Binding the strand edge of a DUF4262 protein

An exposed β-strand poses two chemical problems for a binder. Its backbone needs hydrogen-bond partners to replace water, and its side chains, here largely hydrophobic and bordered by charged loops, need a complementary surface. The target was a DUF4262 domain-containing protein from Alphaproteobacteria, and its partner was a 70-residue minibinder. All complexes described here were modelled, and every binding outcome was predicted from those models, with nothing measured.

Target sequence: MPTSRDPMSIVQDNIDRTGQHLFAIFGSDDEPAFVYTVGNAVRGLPELLLIGNFRATVAGGILNDLGTIMRKQERALSGDIGLGGRYPVRIRRASEGAKFKWTIQAGQYLGHDHYDVLQVLLCDYDGHYPGERGCNPDFGVPLA

Starting binder sequence: MKKKKLITVKLDDKQSLDYYTGAEDLPIYAVTEKHLNILKENGVNLEVLGTFIDRRDGKKKYEPIITFKN

In the starting model, binder I28 and A30 on strand 3 paired with the backbone of target L22, A24 and F26. Binder L11, L17, Y29 and V31 gathered around the ring of target F26. On the flanks, binder D18 formed a salt bridge with target R55, and binder R56 formed one with target E31. Each mutant was built on the best design so far, called the current lead, and compared with it.

1. The K61R mutant, modelled in complex with the target, appeared to be a much stronger binder. On binder strand 5, the lysine had made no lasting contact, whereas the arginine hydrogen-bonded to the backbone of target F26. Its longer reach and broad guanidinium group probably helped secure the end of the paired strand. Elsewhere, binder Q15 gained contact with target N53 and binder P27 with target A24, although some peripheral contacts lapsed. This mutant became the current lead.

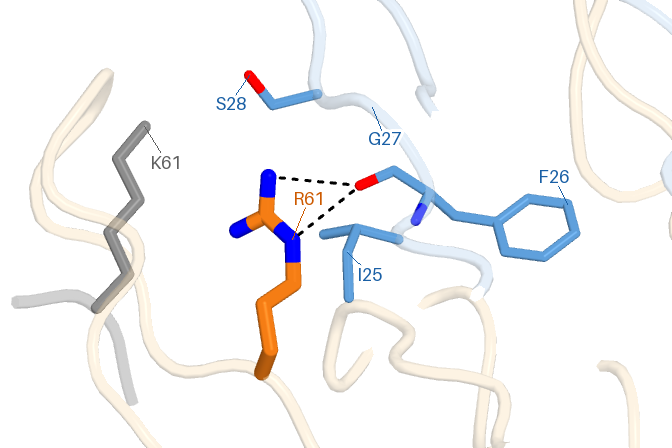
K61R beside target I25, F26, G27 and S28, with the old binder laid onto the new pose, the old side chain in gray, the new one in orange and target residues in blue. These views use one predicted model apiece and draw its polar contacts as dashes; only those that persist from model to model count as bonds in the text.

2. After L17I and E24R, the binder was predicted to hold the target more loosely than the current lead. Isoleucine on strand 2 still lay against target F26. Binder E24, in a loop, had grazed target N14 and R17, but arginine found no stable partner, perhaps because it faced the like charge of R17. Binder D18 also lost its hydrogen bonds to the backbone of target A56 and T57. The effects of the mutations could not be separated, and neither was kept.

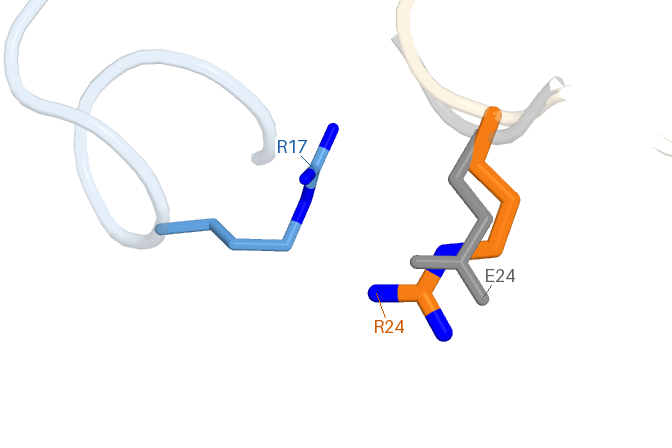
The binder mutation E24R, shown with target R17.

3. The predicted effect of R61Q on affinity was severely detrimental. Binder R61 had donated a hydrogen bond to the backbone of target F26, and with glutamine there the binder could not be placed reliably on the target. Glutamine is also a donor, but it is shorter and uncharged, so reach or positive charge probably mattered. Arginine stayed.

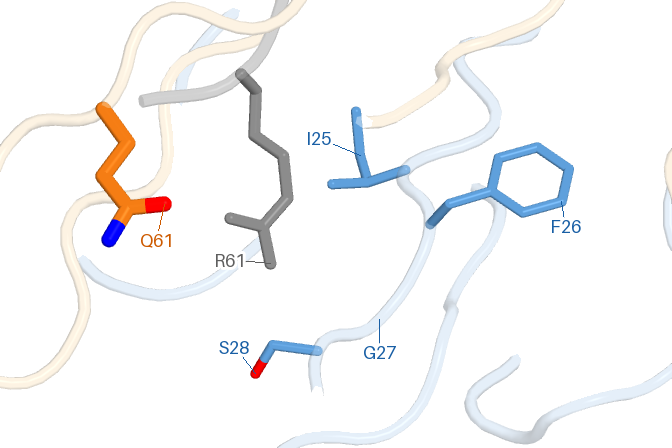
R61Q laid onto the earlier design's pose, near target I25, F26, G27 and S28.

4. For L11V with E63S, the prediction was reduced binding. Valine on binder strand 1 still touched target F26, though its shorter side chain may have covered the ring less well. On strand 5, serine gave up the faint contacts that binder E63 had made with target P7, F23 and Q105. Binder Q15 also left target N53, and binder D18 no longer packed against target R55. Either mutation could have been responsible, and both were dropped.

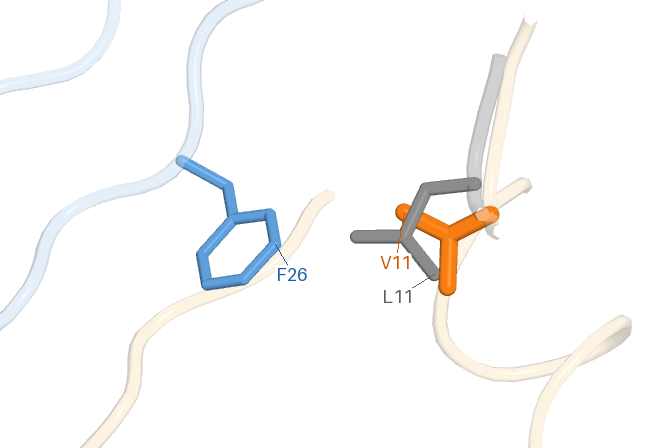
The binder mutation L11V next to target F26.

5. With Y29F and R56D in the binder, computed binding fell sharply. Binder Y29 had rested on target A24 and F26. Binder R56 had reached from its loop across target F34, K101 and W102, paired with E31 and hydrogen-bonded to the backbone of P32. The mutant gave no trustworthy arrangement in which to read new contacts. A short, negative aspartate near target E31 seemed a likelier cause than a missing tyrosine hydroxyl, but this pair alone could not establish that. The current lead was unchanged.

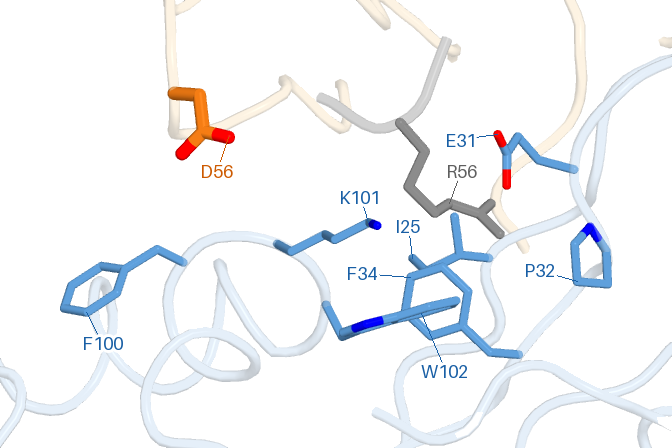
R56D laid onto the earlier design's pose, among target residues including E31, P32, F34, K101 and W102.

6. The I28L and K69W mutant was expected to bind less avidly than the current lead. Leucine kept the contacts of binder I28 with target P7, H21 and F23 and added I10, but its backbone pairing with target L22 disappeared while that with A24 remained. Binder loop position 69 made no stable contact as either residue. Since β-branched side chains favor extended backbones, isoleucine may have supported the strand pairing better, although it was not tested alone. Neither mutation was retained.

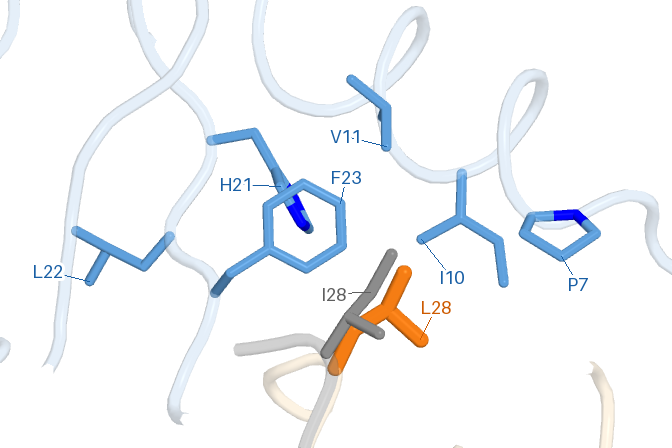
The binder mutation I28L with target P7, I10, V11, H21, L22 and F23.

7. Modelled with the target, the E24D and V31Y mutant looked like a far weaker binder. Aspartate lost the glancing contacts of binder E24 with target N14 and R17. Tyrosine on strand 3 still met target F26, as valine had, but binder D18 lost its bonds to the target backbone and binder Y20 left target T57. A large ring may have crowded the cluster around F26, though the contacts did not explain the size of the predicted loss. The pair was discarded.

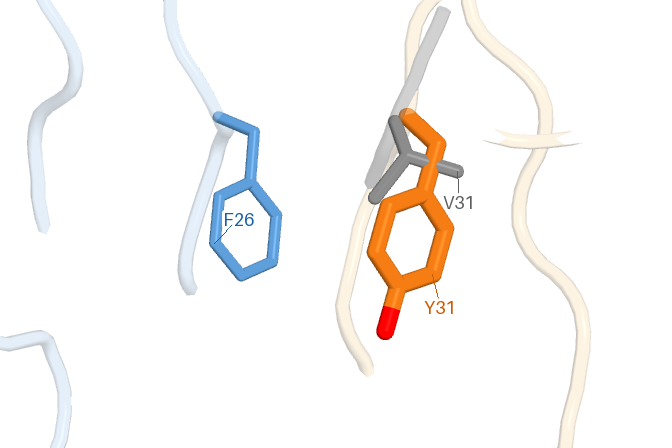
The binder mutation V31Y beside target F26.

8. After F52N, D57V and I65L, the modelled hold on the target was much looser. Binder F52 on strand 4 had lain against target I25 and Q105, whereas asparagine offered only a hydrogen bond to Q105. Valine could not make the hydrogen bond from binder D57 to target S28 and merely brushed target E31 and K101. On strand 5, binder residue 65 shifted from target I10 to P7. Loss of the aromatic surface was one plausible cause among several, and none of these mutations went forward.

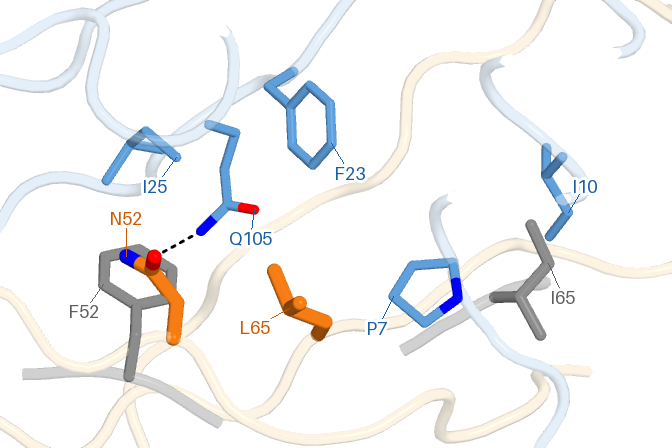
The binder mutations F52N and I65L with target P7, I10, F23, I25 and Q105.

9. Together, S16Y, R55K and R61K had a detrimental effect on predicted affinity. Tyrosine on strand 2 touched target R55, as serine had. The binder's own R55 had hydrogen-bonded to the backbone of target F100 and leaned on I104, and lysine in that loop did neither. Binder K61 did reach the backbone of target F26 this time, so the presence of that bond could not wholly explain arginine's earlier advantage. Losing either arginine may have contributed, and the current lead stood.

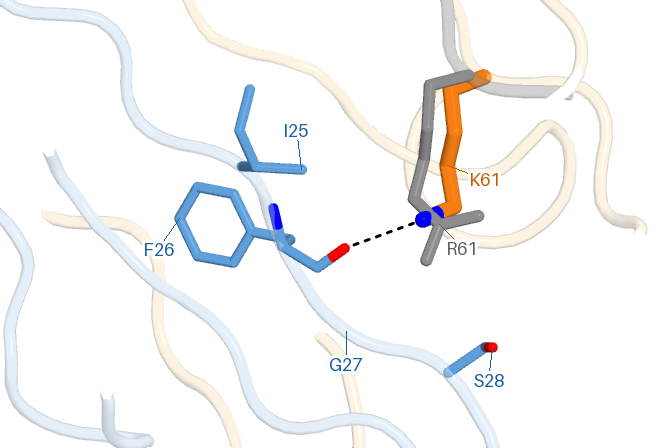
The binder mutation R61K near target I25, F26, G27 and S28.

10. For T8M, the prediction was greatly reduced binding. Binder T8 on strand 1 had only skimmed target R55 in the current lead, yet the mutant had no dependable bound position. So slight a contact did not explain the result. The β-branched threonine may have supported the binder's own sheet, and it was left in place.

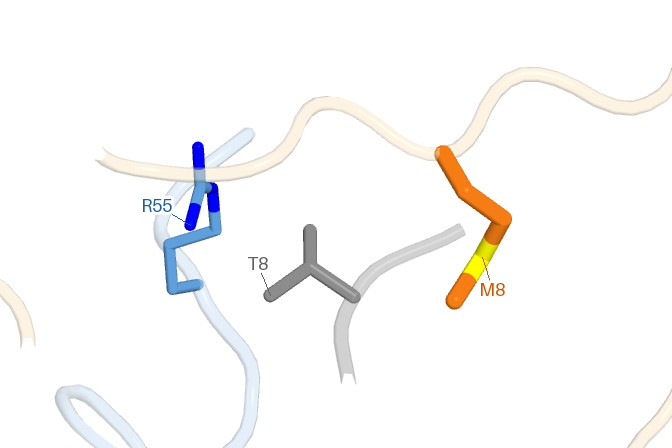
T8M laid onto the earlier design's pose, with target R55.

11. When S16T, E24D and E63M were made together, predicted binding went up. Threonine kept the contact with target R55 and may have suited strand 2 better than serine. The backbone of binder D24 hydrogen-bonded to target R17, which glutamate had only grazed, while binder M63 lightly touched target P7 and F23. A hydrogen bond to target H21 passed from the backbone of binder L26 to that of I28. No single mutation could be credited, and E24D had made no such bond to R17 in mutant 7. All three entered the current lead.

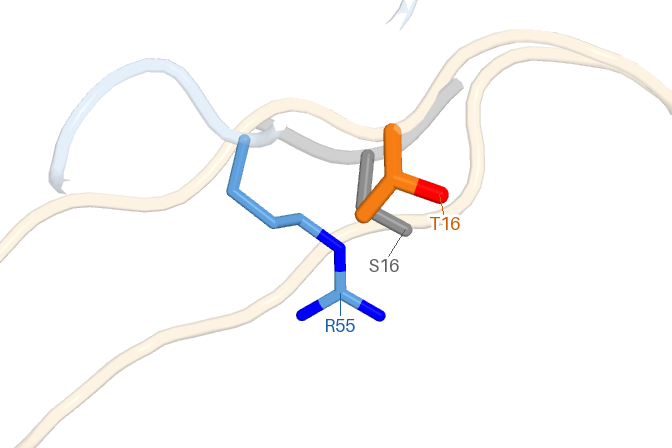
The binder mutation S16T alongside target R55.

12. The P27I, Y29F and D57E mutant was expected to bind about as well as the current lead. Binder I27 preserved the loop's contact with target L22 and A24, and binder F29 still covered target A24 and F26, suggesting that other hydrophobic shapes could serve there. Binder E57 kept the hydrogen bond to target S28 and touched E31, but approached the like charge of target D30. Gains and losses may have cancelled. The set was not adopted.

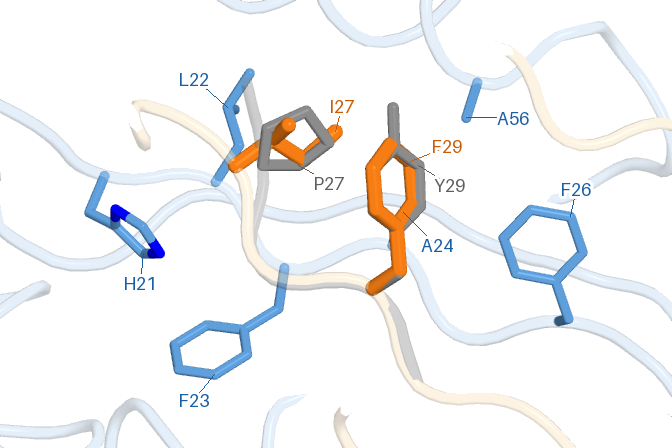
The binder mutations P27I and Y29F with target residues including L22, A24 and F26.

13. In its modelled complex, the K14N mutant seemed no different as a binder. Asparagine in this binder loop settled against target N53, which lysine had scarcely reached. Meanwhile, binder D18 lost its bonds to the backbone of target A56 and T57, and binder Y20 left T57. The same losses had accompanied mutants 2, 6 and 7, so they were probably insufficient to explain those poorer predictions. K14 was retained.

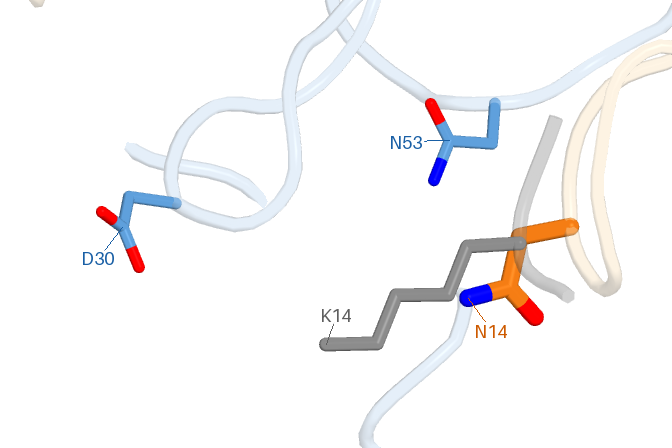
The binder mutation K14N with target D30 and N53.

14. After T32H and D57L, the binder was predicted to grip the target less tightly. Binder T32, in a loop, had lightly touched target G27 and S28, whereas histidine met F26 and hydrogen-bonded to the backbone of G27. However, binder Q15 lost its packing against those same residues, F26 and G27. Leucine gave up the hydrogen bond from binder D57 to target S28 and lay against the acidic D30 and E31, probably a poor setting for a hydrocarbon. Neither mutation was kept.

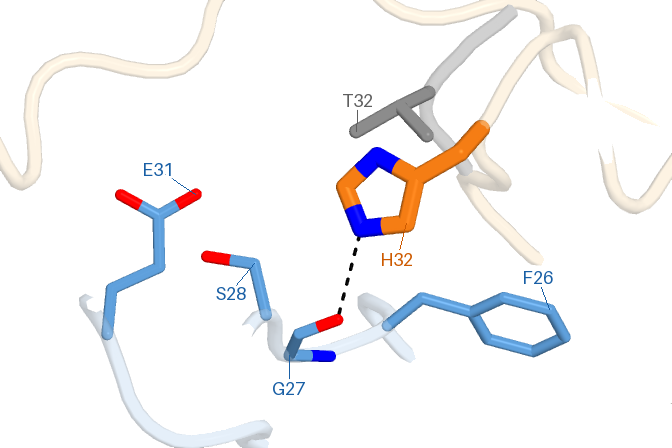
The binder mutation T32H near target F26, G27, S28 and E31.

15. The computed effect of L26S, A30S and D57E on affinity was unfavorable. Binder S26 made a backbone hydrogen bond to target H21, which leucine had only brushed, while binder I28 lost its bond to H21. Binder S30 kept alanine's strand pairing and contact with target I25, but a hydroxyl beside that hydrophobic side chain may have been costly to bury. Binder E57 behaved as in mutant 12, which cast suspicion on the serines without distinguishing between them. The current lead remained.

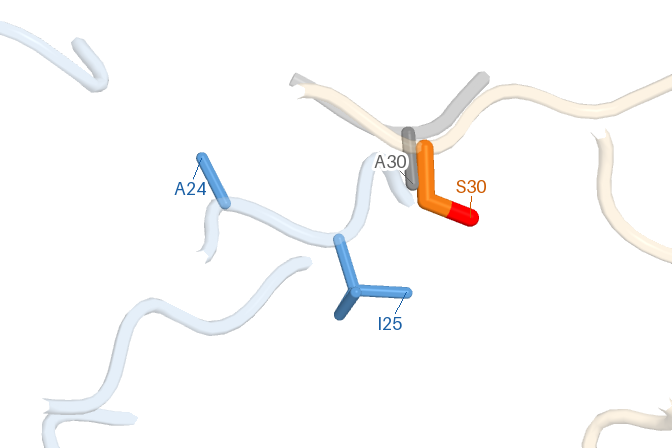
The binder mutation A30S with target A24 and I25.

16. For L11K with R61V, the prediction was a steep loss of binding. Binder L11 had covered the ring of target F26 while binder R61 bonded to its backbone, and the mutant yielded no credible placement. Lysine would have brought charge into a hydrophobic cluster, and a valine side chain cannot donate a hydrogen bond. Either defect might have sufficed, and both mutations were set aside.

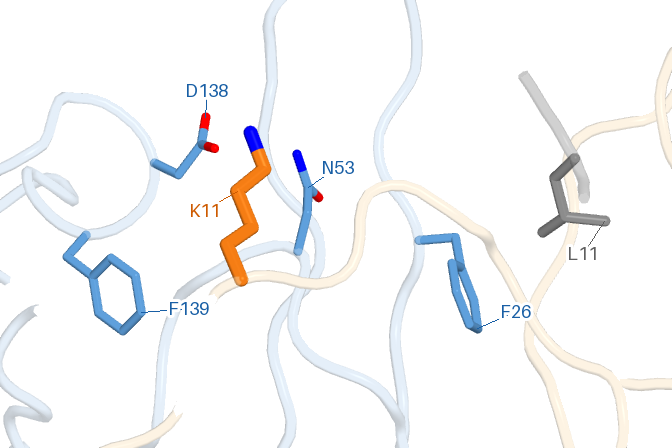
L11K laid onto the earlier design's pose, with target F26, N53, D138 and F139.

17. With Y29F and P64F in the binder, predicted binding rose. Binder F29 lay against target A24 and F26 just as tyrosine had, and binder position 64 made no lasting target contact before or after. Binder E47 gained a salt bridge with target R5, and binder L49 reached target I10. Replacing proline, which lacks a backbone NH, may have regularized strand 5 and repositioned these strand 4 residues. Y29F had appeared in mutants 5 and 12 without a predicted gain, but neither mutation was ever tested alone. Both joined the current lead.

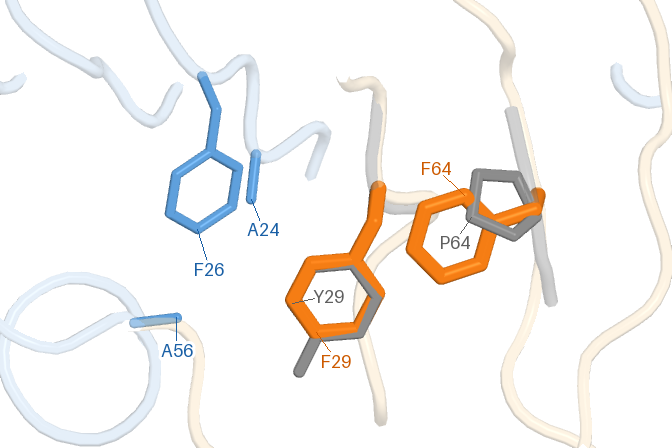
The binder mutations Y29F and P64F, shown with target A24, F26 and A56.

18. The L11I, L26I and R56L mutant was expected to bind about as avidly as the current lead. Binder I11 still met target F26, and binder I26 remained marginal at target H21. Binder L56 lost arginine's salt bridge to target E31 and its bond to the backbone of P32, yet stayed against target E31, F34, K101 and W102. Set beside mutant 5, this suggested that packing mattered more here than positive charge, although a new salt bridge between binder K59 and target D29 may have compensated. These mutations were not carried forward.

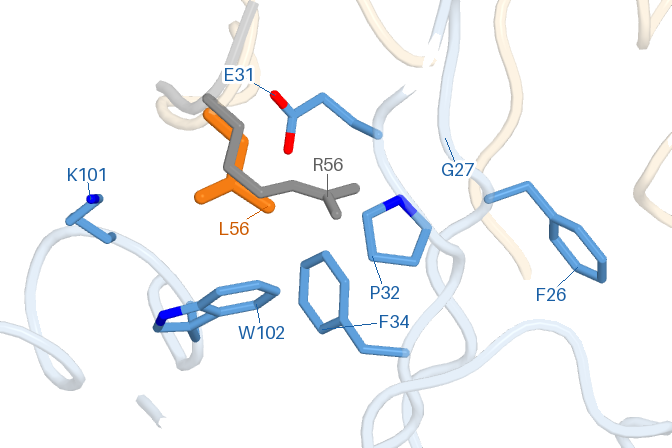
The binder mutation R56L among target residues including E31, P32, F34, K101 and W102.

The best design overall was mutant 17, which carried S16T, E24D, Y29F, K61R, E63M and P64F. It was predicted to bind far better than the starting design, and its interface was modelled with confidence.

Final binder sequence: MKKKKLITVKLDDKQTLDYYTGADDLPIFAVTEKHLNILKENGVNLEVLGTFIDRRDGKKRYMFIITFKN

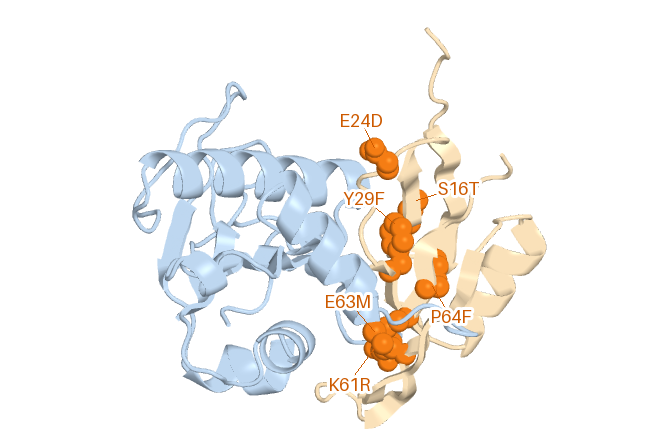
The whole final complex, with the target in pale blue, the binder in pale orange and side chains that differ from the start as orange spheres.

The predictions favored a binder that paired with the backbone of target L22, A24 and F26 and covered the adjoining side chains with nonpolar ones. Binder I28 and A30 carried the pairing, while binder L11, L17, F29 and V31 surrounded target F26, and binder F52 covered target I25. Arginine at binder position 61, reaching the backbone of target F26, gave the only predicted gain traced to a single mutation. Threonine at binder positions 8 and 16 and phenylalanine in place of proline at 64 may have helped by supporting the sheet.

Around that core, the favored design placed binder D18 against target R55 and T57, binder R55 against target F100 and I104, and a hydrogen-bonding side chain at binder position 57 beside target S28. Binder position 56 appeared to need enough aliphatic surface to lie along target F34, K101 and W102, which either arginine or leucine supplied. The predictions argued most directly against glutamine at binder position 61 and methionine at 8. With less certainty, because the mutations came in groups, they also disfavored charge at binder position 11, leucine at 28, a hydroxyl at 30, a bulky ring at 31, a small polar residue at 52, an acid at 56 and a hydrophobic side chain at 57.